# Minibinder substitutions against an N-acetyltransferase

The target is ribosomal-protein-alanine N-acetyltransferase from Acidobacteriaceae.

Target sequence: MFRIRRIEREDLDQLFALDKRCFRPGIAYSKSELAYFLNHSRSLTYAAVDASESILGFAIAESKLEQGRRIGHIVTIDVDPSLRRQGIGQRLMQEMIEGLRAQRAVAIRLEVAVDNLEAQSFYRKLGFTPTGRIPDFYMGTLDALTMECSLESAPDSFS

Starting binder: MTVSEEEYRALFERLKDLYDRGRNREAFDIFMDVFRRANREGRRVLKNLAFDLALVNLEAAAYLIDEARRRFPRDFPR

In silico complex, binder last:
């Protein structure tokens, strides 16, 4: 059993510890980087917590205007490796999408390692499609696949 | 190029002083020039410098970080 809530300043130590379990050195965030996102006004931040308020996963997104269009970007989605496949990632992403829609974002973009087929499958099920590839994106050696999900309604165009 | 601990401290203090005096464009241009010329390891150190700067000047550091991420996306994998 878990619930989703906004991340709070007091969560920082748990977030840092969880991120180190999810990512290798050099990719995992420093505490300063996480604190930056918690204080940055354009960030959307959510945690999945159990009854003890232990953080089981978290997500960070931001949005910005690009040529007059608001575009969301998934900074990270972290789920405790021991708790995968319990719907935590899906719930975090759903909250993020609704938050980005409330901000009037018209699309969401992300990067994912080309060899992370599990994450790619997860994003495809949520409506993301590949849009490109960035060579040597991770650690200067591993390509990223770029993916996008449109948040725009279909045109109401029978006229 | 690389960035030594002495160069890190000197650059941090220089940028902080320029931002404290409202010389934002000069501070930005110095940071971006050093960042552009650094090798991959030096850019990792300079990235940390920008995040450390956020502890004392969030708005200036946010602008630096946003532009560095835009110009050098491979150095900001997340």
């Amino acid at each position: 059993m878990f619930r989703i809530r906004r991340i709070e300043r007091e969560d920082l130590d748990q977030l840092f510890a969880l991120d180190k379990r999810c990512f290798r050195p050099g990719i995992a965030y420093s505490k300063s980087e996480l604190a930056y996102f918690l204080n940055h006004s354009r960030s959307l931040t959510y945690a999945a917590v159990d009854a003890s308020e232990s953080i089981l996963g978290f997500a960070i997104a931001e949005s910005k205007l690009e040529q007059g269009r608001r575009i969301g970007h998934i900074v990270t989605i972290d789920v405790d490796p021991s708790l995968r496949r319990q719907g935590i990632g899906q719930r975090l992403m759903q909250e993020m999408i609704e938050g980005l829609r409330a901000q009037r974002a018209v699309a969401i973009r992300l990067e994912v390692a080309v060899d992370n087929l599990e994450a790619q499958s997860f994003y495809r099920k949520l409506g993301f499609t590949p849009t490109g590839r960035i060579p040597d994106f991770y650690m200067g050696t591993l390509d990223a696949l770029t993916m996008e999900c449109s948040l725009e309604s279909a045109p109401d165009s029978f006229s | 190029m690389t960035v030594s601990e002495e160069e890190y401290r000197a650059l941090f203090e220089r940028l902080k002083d320029l931002y404290d005096r409202g010389r934002n464009r000069e501070a930005f241009d110095i940071f971006m020039d050093v960042f552009r010329r650094a090798n991959r390891e030096g850019r990792r150190v300079l990235k940390n410098l920008a995040f450390d700067l956020a502890l004392v000047n969030l708005e200036a550091a946010a602008y630096l970080i946003d532009e560095a991420r835009r110009r050098f996306p491979r150095d900001f994998p997340r």

All structures and binding outcomes here are computed predictions, and none has been measured.

## Helix 3 and the C-terminal loop

What do the binder substitutions Phe51Ala and Arg78Trp do to the predicted strength of the complex?

Result: They weaken it greatly, and the starting design remains the incumbent. Binder Phe51, in helix 3, rests against target Ser32, Glu33 and Tyr36. The binder's terminal Arg78 forms salt bridges with target Asp19 and Asp78, lies against Phe23, Ile27 and Tyr29, and makes hydrogen bonds to Ile27, Tyr29 and Thr76. Alanine removes the ring and tryptophan the charge. Either loss could explain why the mutant cannot be placed reliably on the target.

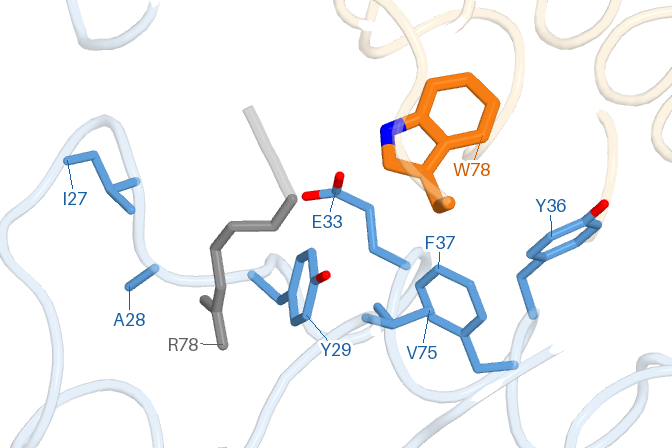
Arg78Trp laid onto the earlier pose, with the old side chain gray, the new one orange, and target residues including Ile27 and Tyr29 blue. In every panel, a dashed line is a polar contact in that particular model; the text goes by what most predictions agree on, which may be fewer bonds.

If Asn48Gln and Arg74Lys go into the binder, is the modelled complex more or less stable?

Result: More stable, and this mutant becomes the incumbent. Asn48, in helix 3, has no lasting partner, whereas glutamine, one methylene longer, hydrogen-bonds to target Ser30 and Ser32. In the loop, Arg74 touches target Ile134 and hydrogen-bonds to the Pro135 backbone, while lysine leans on Asp136 instead. Glutamine's extra reach is a plausible source of the gain, but neither substitution is tested alone.

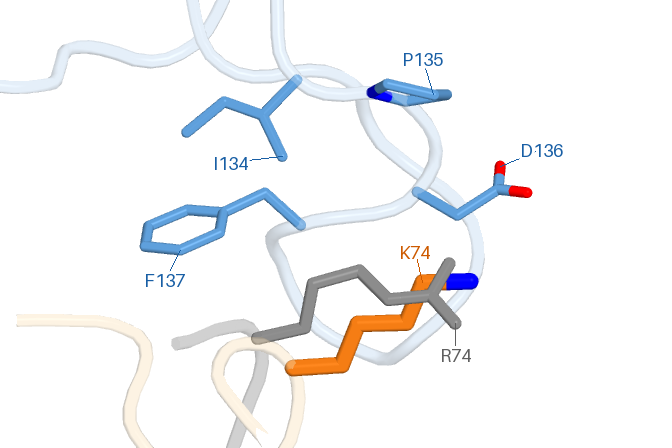
Arg74Lys beside target Ile134, Pro135, Asp136 and Phe137.

Do Asp52His and Phe76Tyr leave predicted binding better or worse than the incumbent's?

Result: Far worse, so both are dropped. Asp52, in helix 3, hydrogen-bonds to target Ser32, and loop residue Phe76 only grazes target Phe137. A histidine ring may fit the serine hydroxyl less well than a compact carboxylate does. The mutant has no trustworthy bound structure, however, and tyrosine's added hydroxyl could also be responsible.

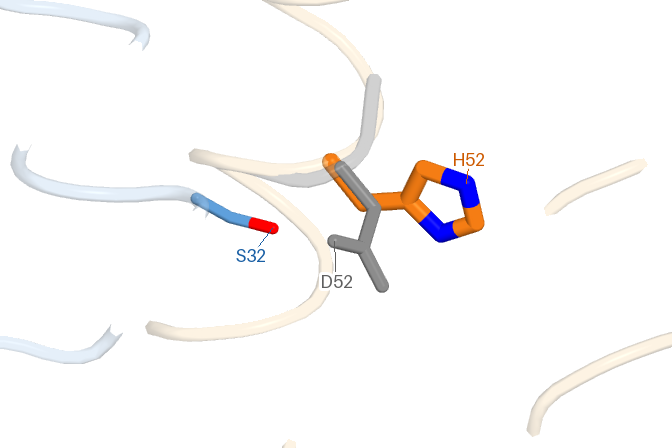
Asp52His laid onto the earlier pose beside target Ser32.

## Helices 3 and 4 with the loop

Are Gln48His and Ile65Asn expected to harm or help the complex?

Result: They harm it severely, and the incumbent stands. Binder Gln48 bonds to target Ser30 and Ser32, and Ile65, in helix 4, lies against target Tyr36. Histidine may not reproduce glutamine's bonding geometry, and asparagine offers a polar amide where hydrocarbon meets the aromatic ring. With no dependable placement for the mutant, both ideas remain inferences.

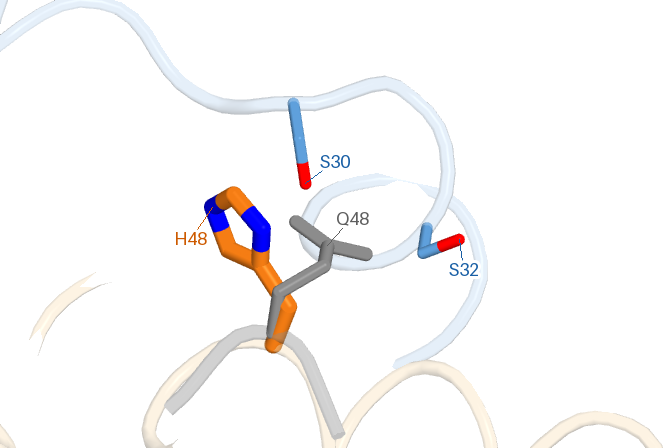
Gln48His laid onto the earlier pose beside target Ser30 and Ser32.

Before Phe51Leu and Lys74Met go on an order sheet, what effect on binding is predicted?

Result: Binding suffers badly, and neither is kept. Leucine is hydrophobic but lacks the flat face that Phe51 presents to target Ser32, Glu33 and Tyr36. Methionine keeps roughly lysine's length while removing the positive charge next to target Asp136. No convincing pose emerges to show which matters more.

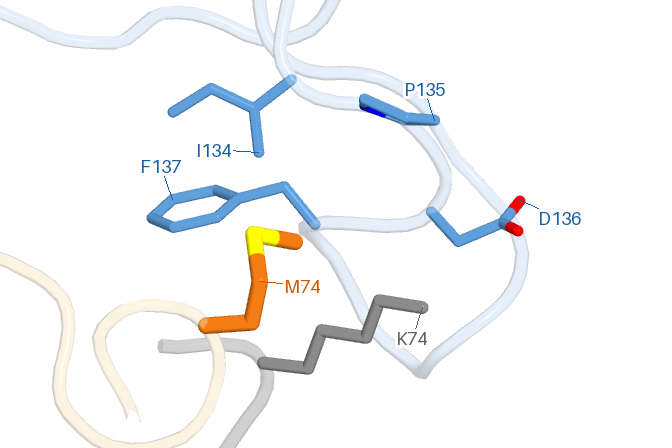
Lys74Met laid onto the earlier pose near target Pro135, Asp136 and Phe137.

Is computed binding lower or higher after Phe51Ile and Arg78Lys?

Result: Much lower, so the incumbent stays. Again the ring at binder position 51 is gone, and the bound arrangement is uncertain. Lysine preserves the charge that suits target Asp19 and Asp78, but lacks arginine's flat guanidinium group, which can donate hydrogen bonds in several directions. Shape may therefore matter at either position, beyond hydrophobicity or charge.

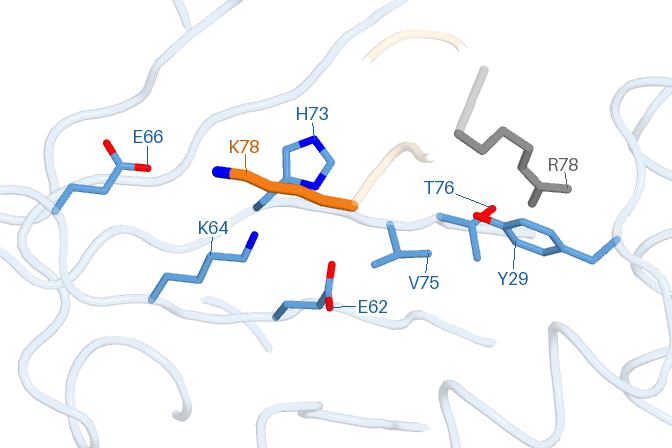
Arg78Lys laid onto the earlier pose near target Tyr29, His73, Val75 and Thr76.

What do Ala54Val and Leu58Asn do to the modelled strength of the complex?

Result: They weaken it sharply and are discarded. In the incumbent, Ala54 of helix 3 and Leu58 of helix 4 both touch target Tyr36, and Leu58 also meets target His40. Branched valine might crowd the tyrosine, while polar asparagine might cover these rings poorly. The mutant yields no reliable structure in which to check.

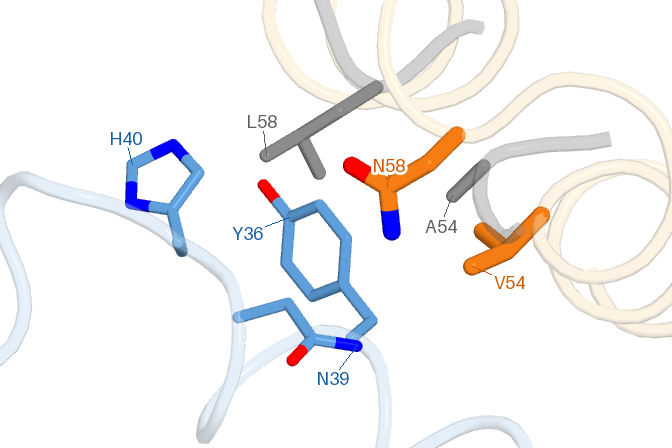
Leu58Asn and Ala54Val beside target Tyr36, Asn39 and His40.

With Ala62Trp and Pro73Phe in the binder, is the complex predicted to be more or less stable?

Result: Far less stable, and the incumbent is unchanged. Ala62, in helix 4, sits against target Tyr36, where tryptophan may be too bulky. Binder Pro73 only brushes target Phe137, but its rigid ring could help shape the loop. The mutant's position on the target is unresolved, so the cause stays open.

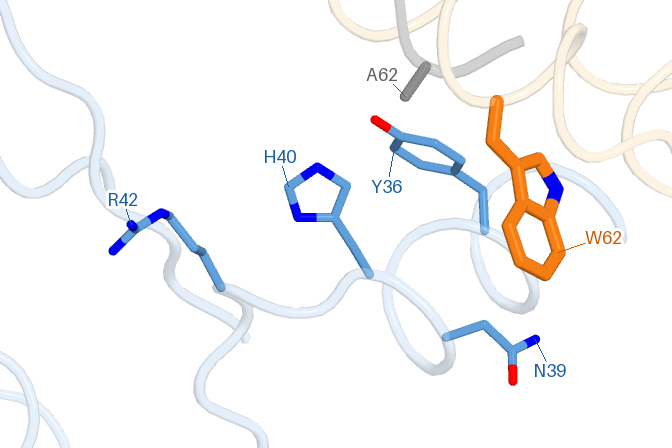
Ala62Trp near target Tyr36, Asn39, His40 and Arg42.

Do Pro77Met and Arg78Thr make expected binding better or worse?

Result: Much worse, and neither is carried forward. Binder Pro77 rests on target Tyr138, and methionine would loosen the backbone there. Threonine is short and neutral, so it cannot replace Arg78's salt bridges to target Asp19 and Asp78. Tryptophan, lysine and threonine at this position all leave no credible pose, though each comes with a second substitution.

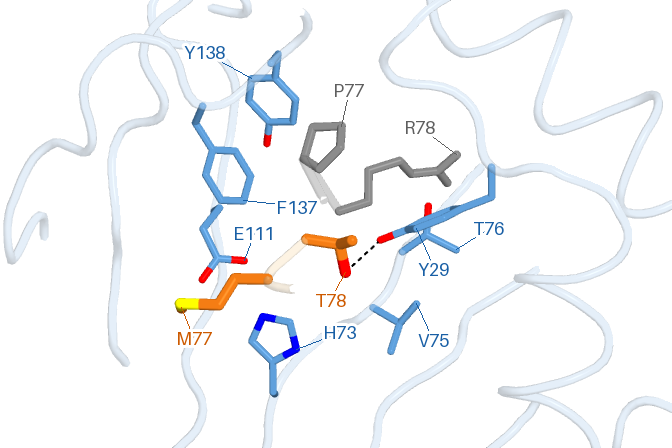
Arg78Thr and Pro77Met near target Tyr29, Thr76, Phe137 and Tyr138.

Are Leu58Met and Pro77Ala harmful or helpful to the predicted complex?

Result: Very helpful, and both join the incumbent. Met58 keeps leucine's contacts with target Tyr36 and His40 and adds Asn39, perhaps because an unbranched, flexible chain follows that helix better. Ala77 touches target Phe137 as well as Tyr138.

The surroundings shift too. Binder Asp66 gains a hydrogen bond to target Tyr36, while binder Ala54 and Ala62 lose their packing against it. Binder Arg69 reaches target Phe37 but also nears the like-charged Arg42. The gain may reflect this wider resettling and cannot be assigned to one substitution.

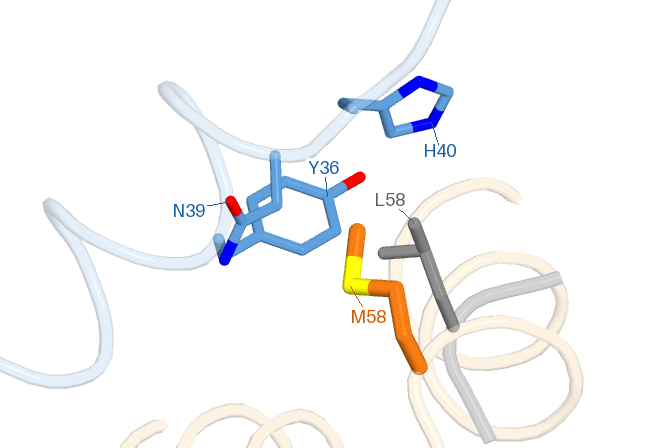
Leu58Met beside target Tyr36, Asn39 and His40.

## Around target Tyr36

Before ordering Ala62Leu and Ile65Pro, what should one expect for binding?

Result: Predicted binding suffers heavily, and the incumbent holds. Binder Ala62 now only skims target Tyr36 and His40, while Ile65 still presses on Tyr36. Proline lacks the backbone NH needed for helical hydrogen bonding, so distortion of helix 4 is a likely reason the mutant finds no clear pose. Leucine could contribute as well.

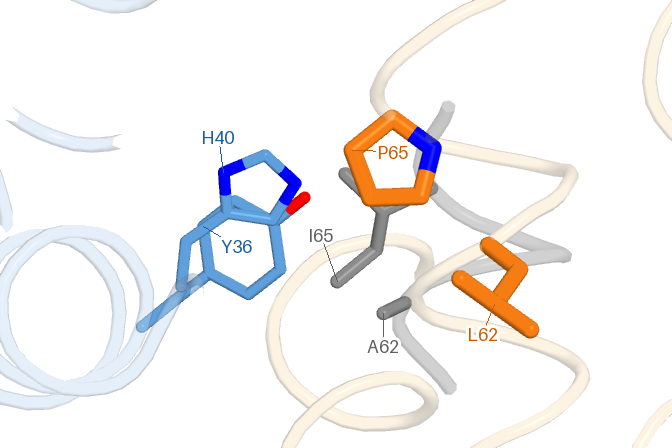
Ile65Pro and Ala62Leu beside target Tyr36 and His40.

Is modelled binding lower or higher after Met58Thr and Ile65Leu?

Result: Lower, so both are set aside. Thr58 still meets target Tyr36, Asn39 and His40, and Leu65 still meets Tyr36, so the direct contacts do not explain the drop. Elsewhere, binder Asp66 loses its bond to target Tyr36, and binder Arg69 leaves target Phe37. These losses may outweigh the gains, which include hydrogen bonds from binder Glu59 to target Ser41.

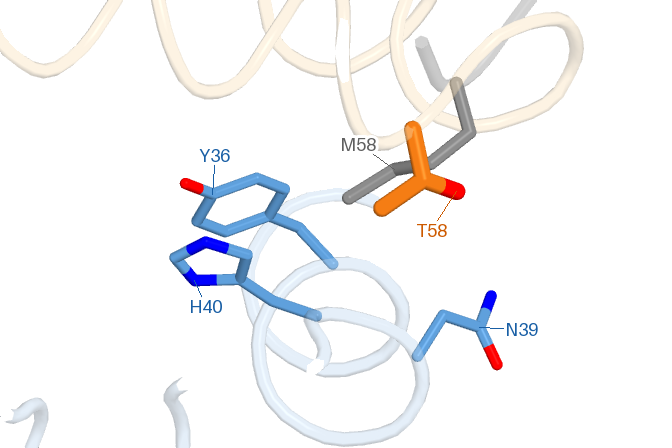
Met58Thr beside target Tyr36, Asn39 and His40.

What do Leu55Tyr and Ala62Glu do to the computed strength of the complex?

Result: They strengthen it, making this mutant the incumbent. Tyr55, in helix 3, touches target Ser32 as leucine does. Binder Glu62 extends along target Tyr36, His40 and Ser41, hydrogen-bonds to Ser41's backbone and side chain, and forms a salt bridge with Arg42. Its slender stem and acidic tip seem to suit this polar patch, offering chemistry that tryptophan and leucine lack. Binder Phe51 also gains target Phe37, while binder Asp66 loses its bond to Tyr36. The contacts point toward glutamate, but its effect is not isolated.

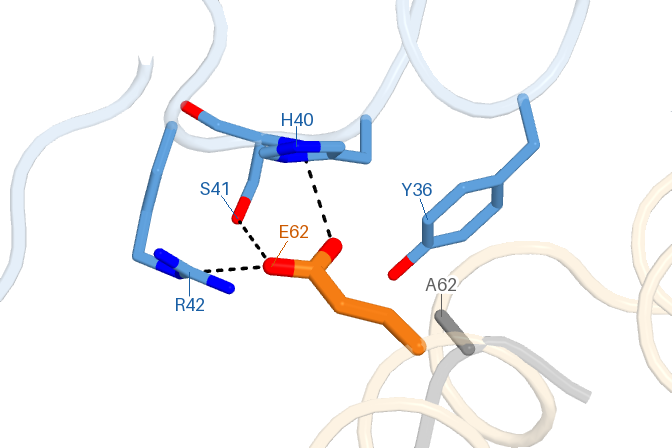
Ala62Glu beside target Tyr36, His40, Ser41 and Arg42.

## The binding face and its surroundings

If Tyr8Arg and Leu64Ile go into the binder, is the predicted complex more or less stable?

Result: About equally stable, and the incumbent is retained. Neither position 8 in helix 1 nor position 64 in helix 4 makes a persistent target contact, before or after. Binder Tyr55 picks up target Ala35. Target Arg42 loses both its salt bridge with binder Glu62 and its unfavorable closeness to binder Arg69, changes that may roughly cancel.

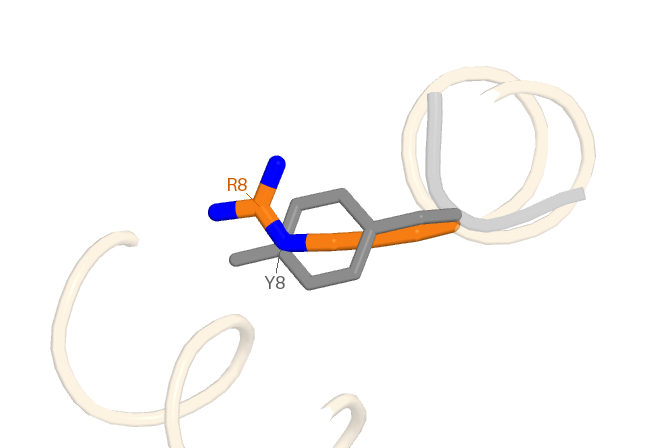
Tyr8Arg, with no target residue close enough to be drawn.

Do Arg40Ala and Ile65Phe leave modelled binding better or worse than the incumbent's?

Result: Far worse, and both are rejected. Binder Arg40, in helix 3, hydrogen-bonds to the backbone of target Met139, a link that alanine loses. Phe65 touches target Phe37 as well as Tyr36, but like charges now approach each other: binder Asp66 nears target Glu62, and binder Arg69 nears target Lys64. The binder's own Glu62 also loses its salt bridge to target Arg42 and its packing against Ser41. The missing bond, a shift caused by the larger ring, or both may be responsible.

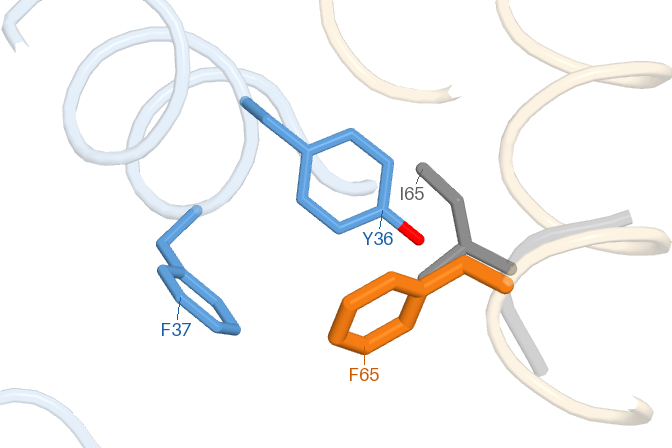
Ile65Phe beside target Tyr36 and Phe37.

Are Phe51Ile and Lys74Tyr predicted to be harmful or helpful?

Result: Very harmful, so the incumbent stays. Ile51 keeps target Ser32 and Glu33 but no longer reaches Tyr36 or Phe37, which suggests what the ring provides. Lys74 by now bonds to the target Pro135 backbone and lies against Asp136 and Phe137, whereas tyrosine touches only Phe137 and Gly140. Hydrogen bonds from binder Gln48 to target Ser30 and from binder Asp52 to target Ser32 also disappear. Either substitution could drive the loss.

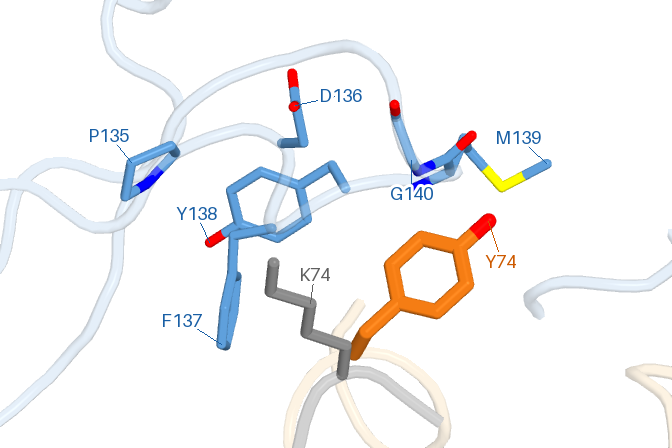
Lys74Tyr beside the target loop from Pro135 to Gly140.

## The whole interface

The best design carries Asn48Gln, Leu55Tyr, Leu58Met, Ala62Glu, Arg74Lys and Pro77Ala, and is predicted to bind far better than the starting binder.

Final binder: MTVSEEEYRALFERLKDLYDRGRNREAFDIFMDVFRRANREGRRVLKQLAFDLAYVNMEAAEYLIDEARRRFPKDFAR

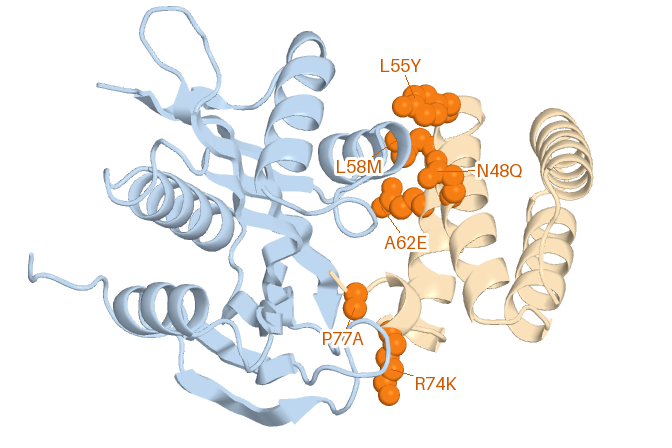
The whole final complex, with the target pale blue, the binder pale orange, and side chains that differ from the start as orange spheres.

What does this target want from a binder? Because substitutions come in pairs, the preferences of single positions are inferred. Around target Tyr36, the predictions favor a hydrophobic binder surface: an aromatic ring at 51, flexible methionine at 58 and isoleucine at 65. They favor polar groups on either side, with binder Gln48 and Asp52 bonding to the target's Ser30 and Ser32 patch, and acids at 62 and 66 facing target Arg42. Binder Arg69 pairs with target Glu62.

Along the target loop from Pro135 to Met139, they favor long basic side chains at binder positions 40 and 74 and a small one at 77. At the terminus they favor Arg78, reaching target Asp19 and Asp78.

The predictions argue against replacing binder Phe51 or Arg78, even conservatively. They also disfavor mutants with histidine at 48 or 52, short polar residues at 58, bulky hydrophobic ones at 62, or asparagine, proline, leucine or phenylalanine at 65.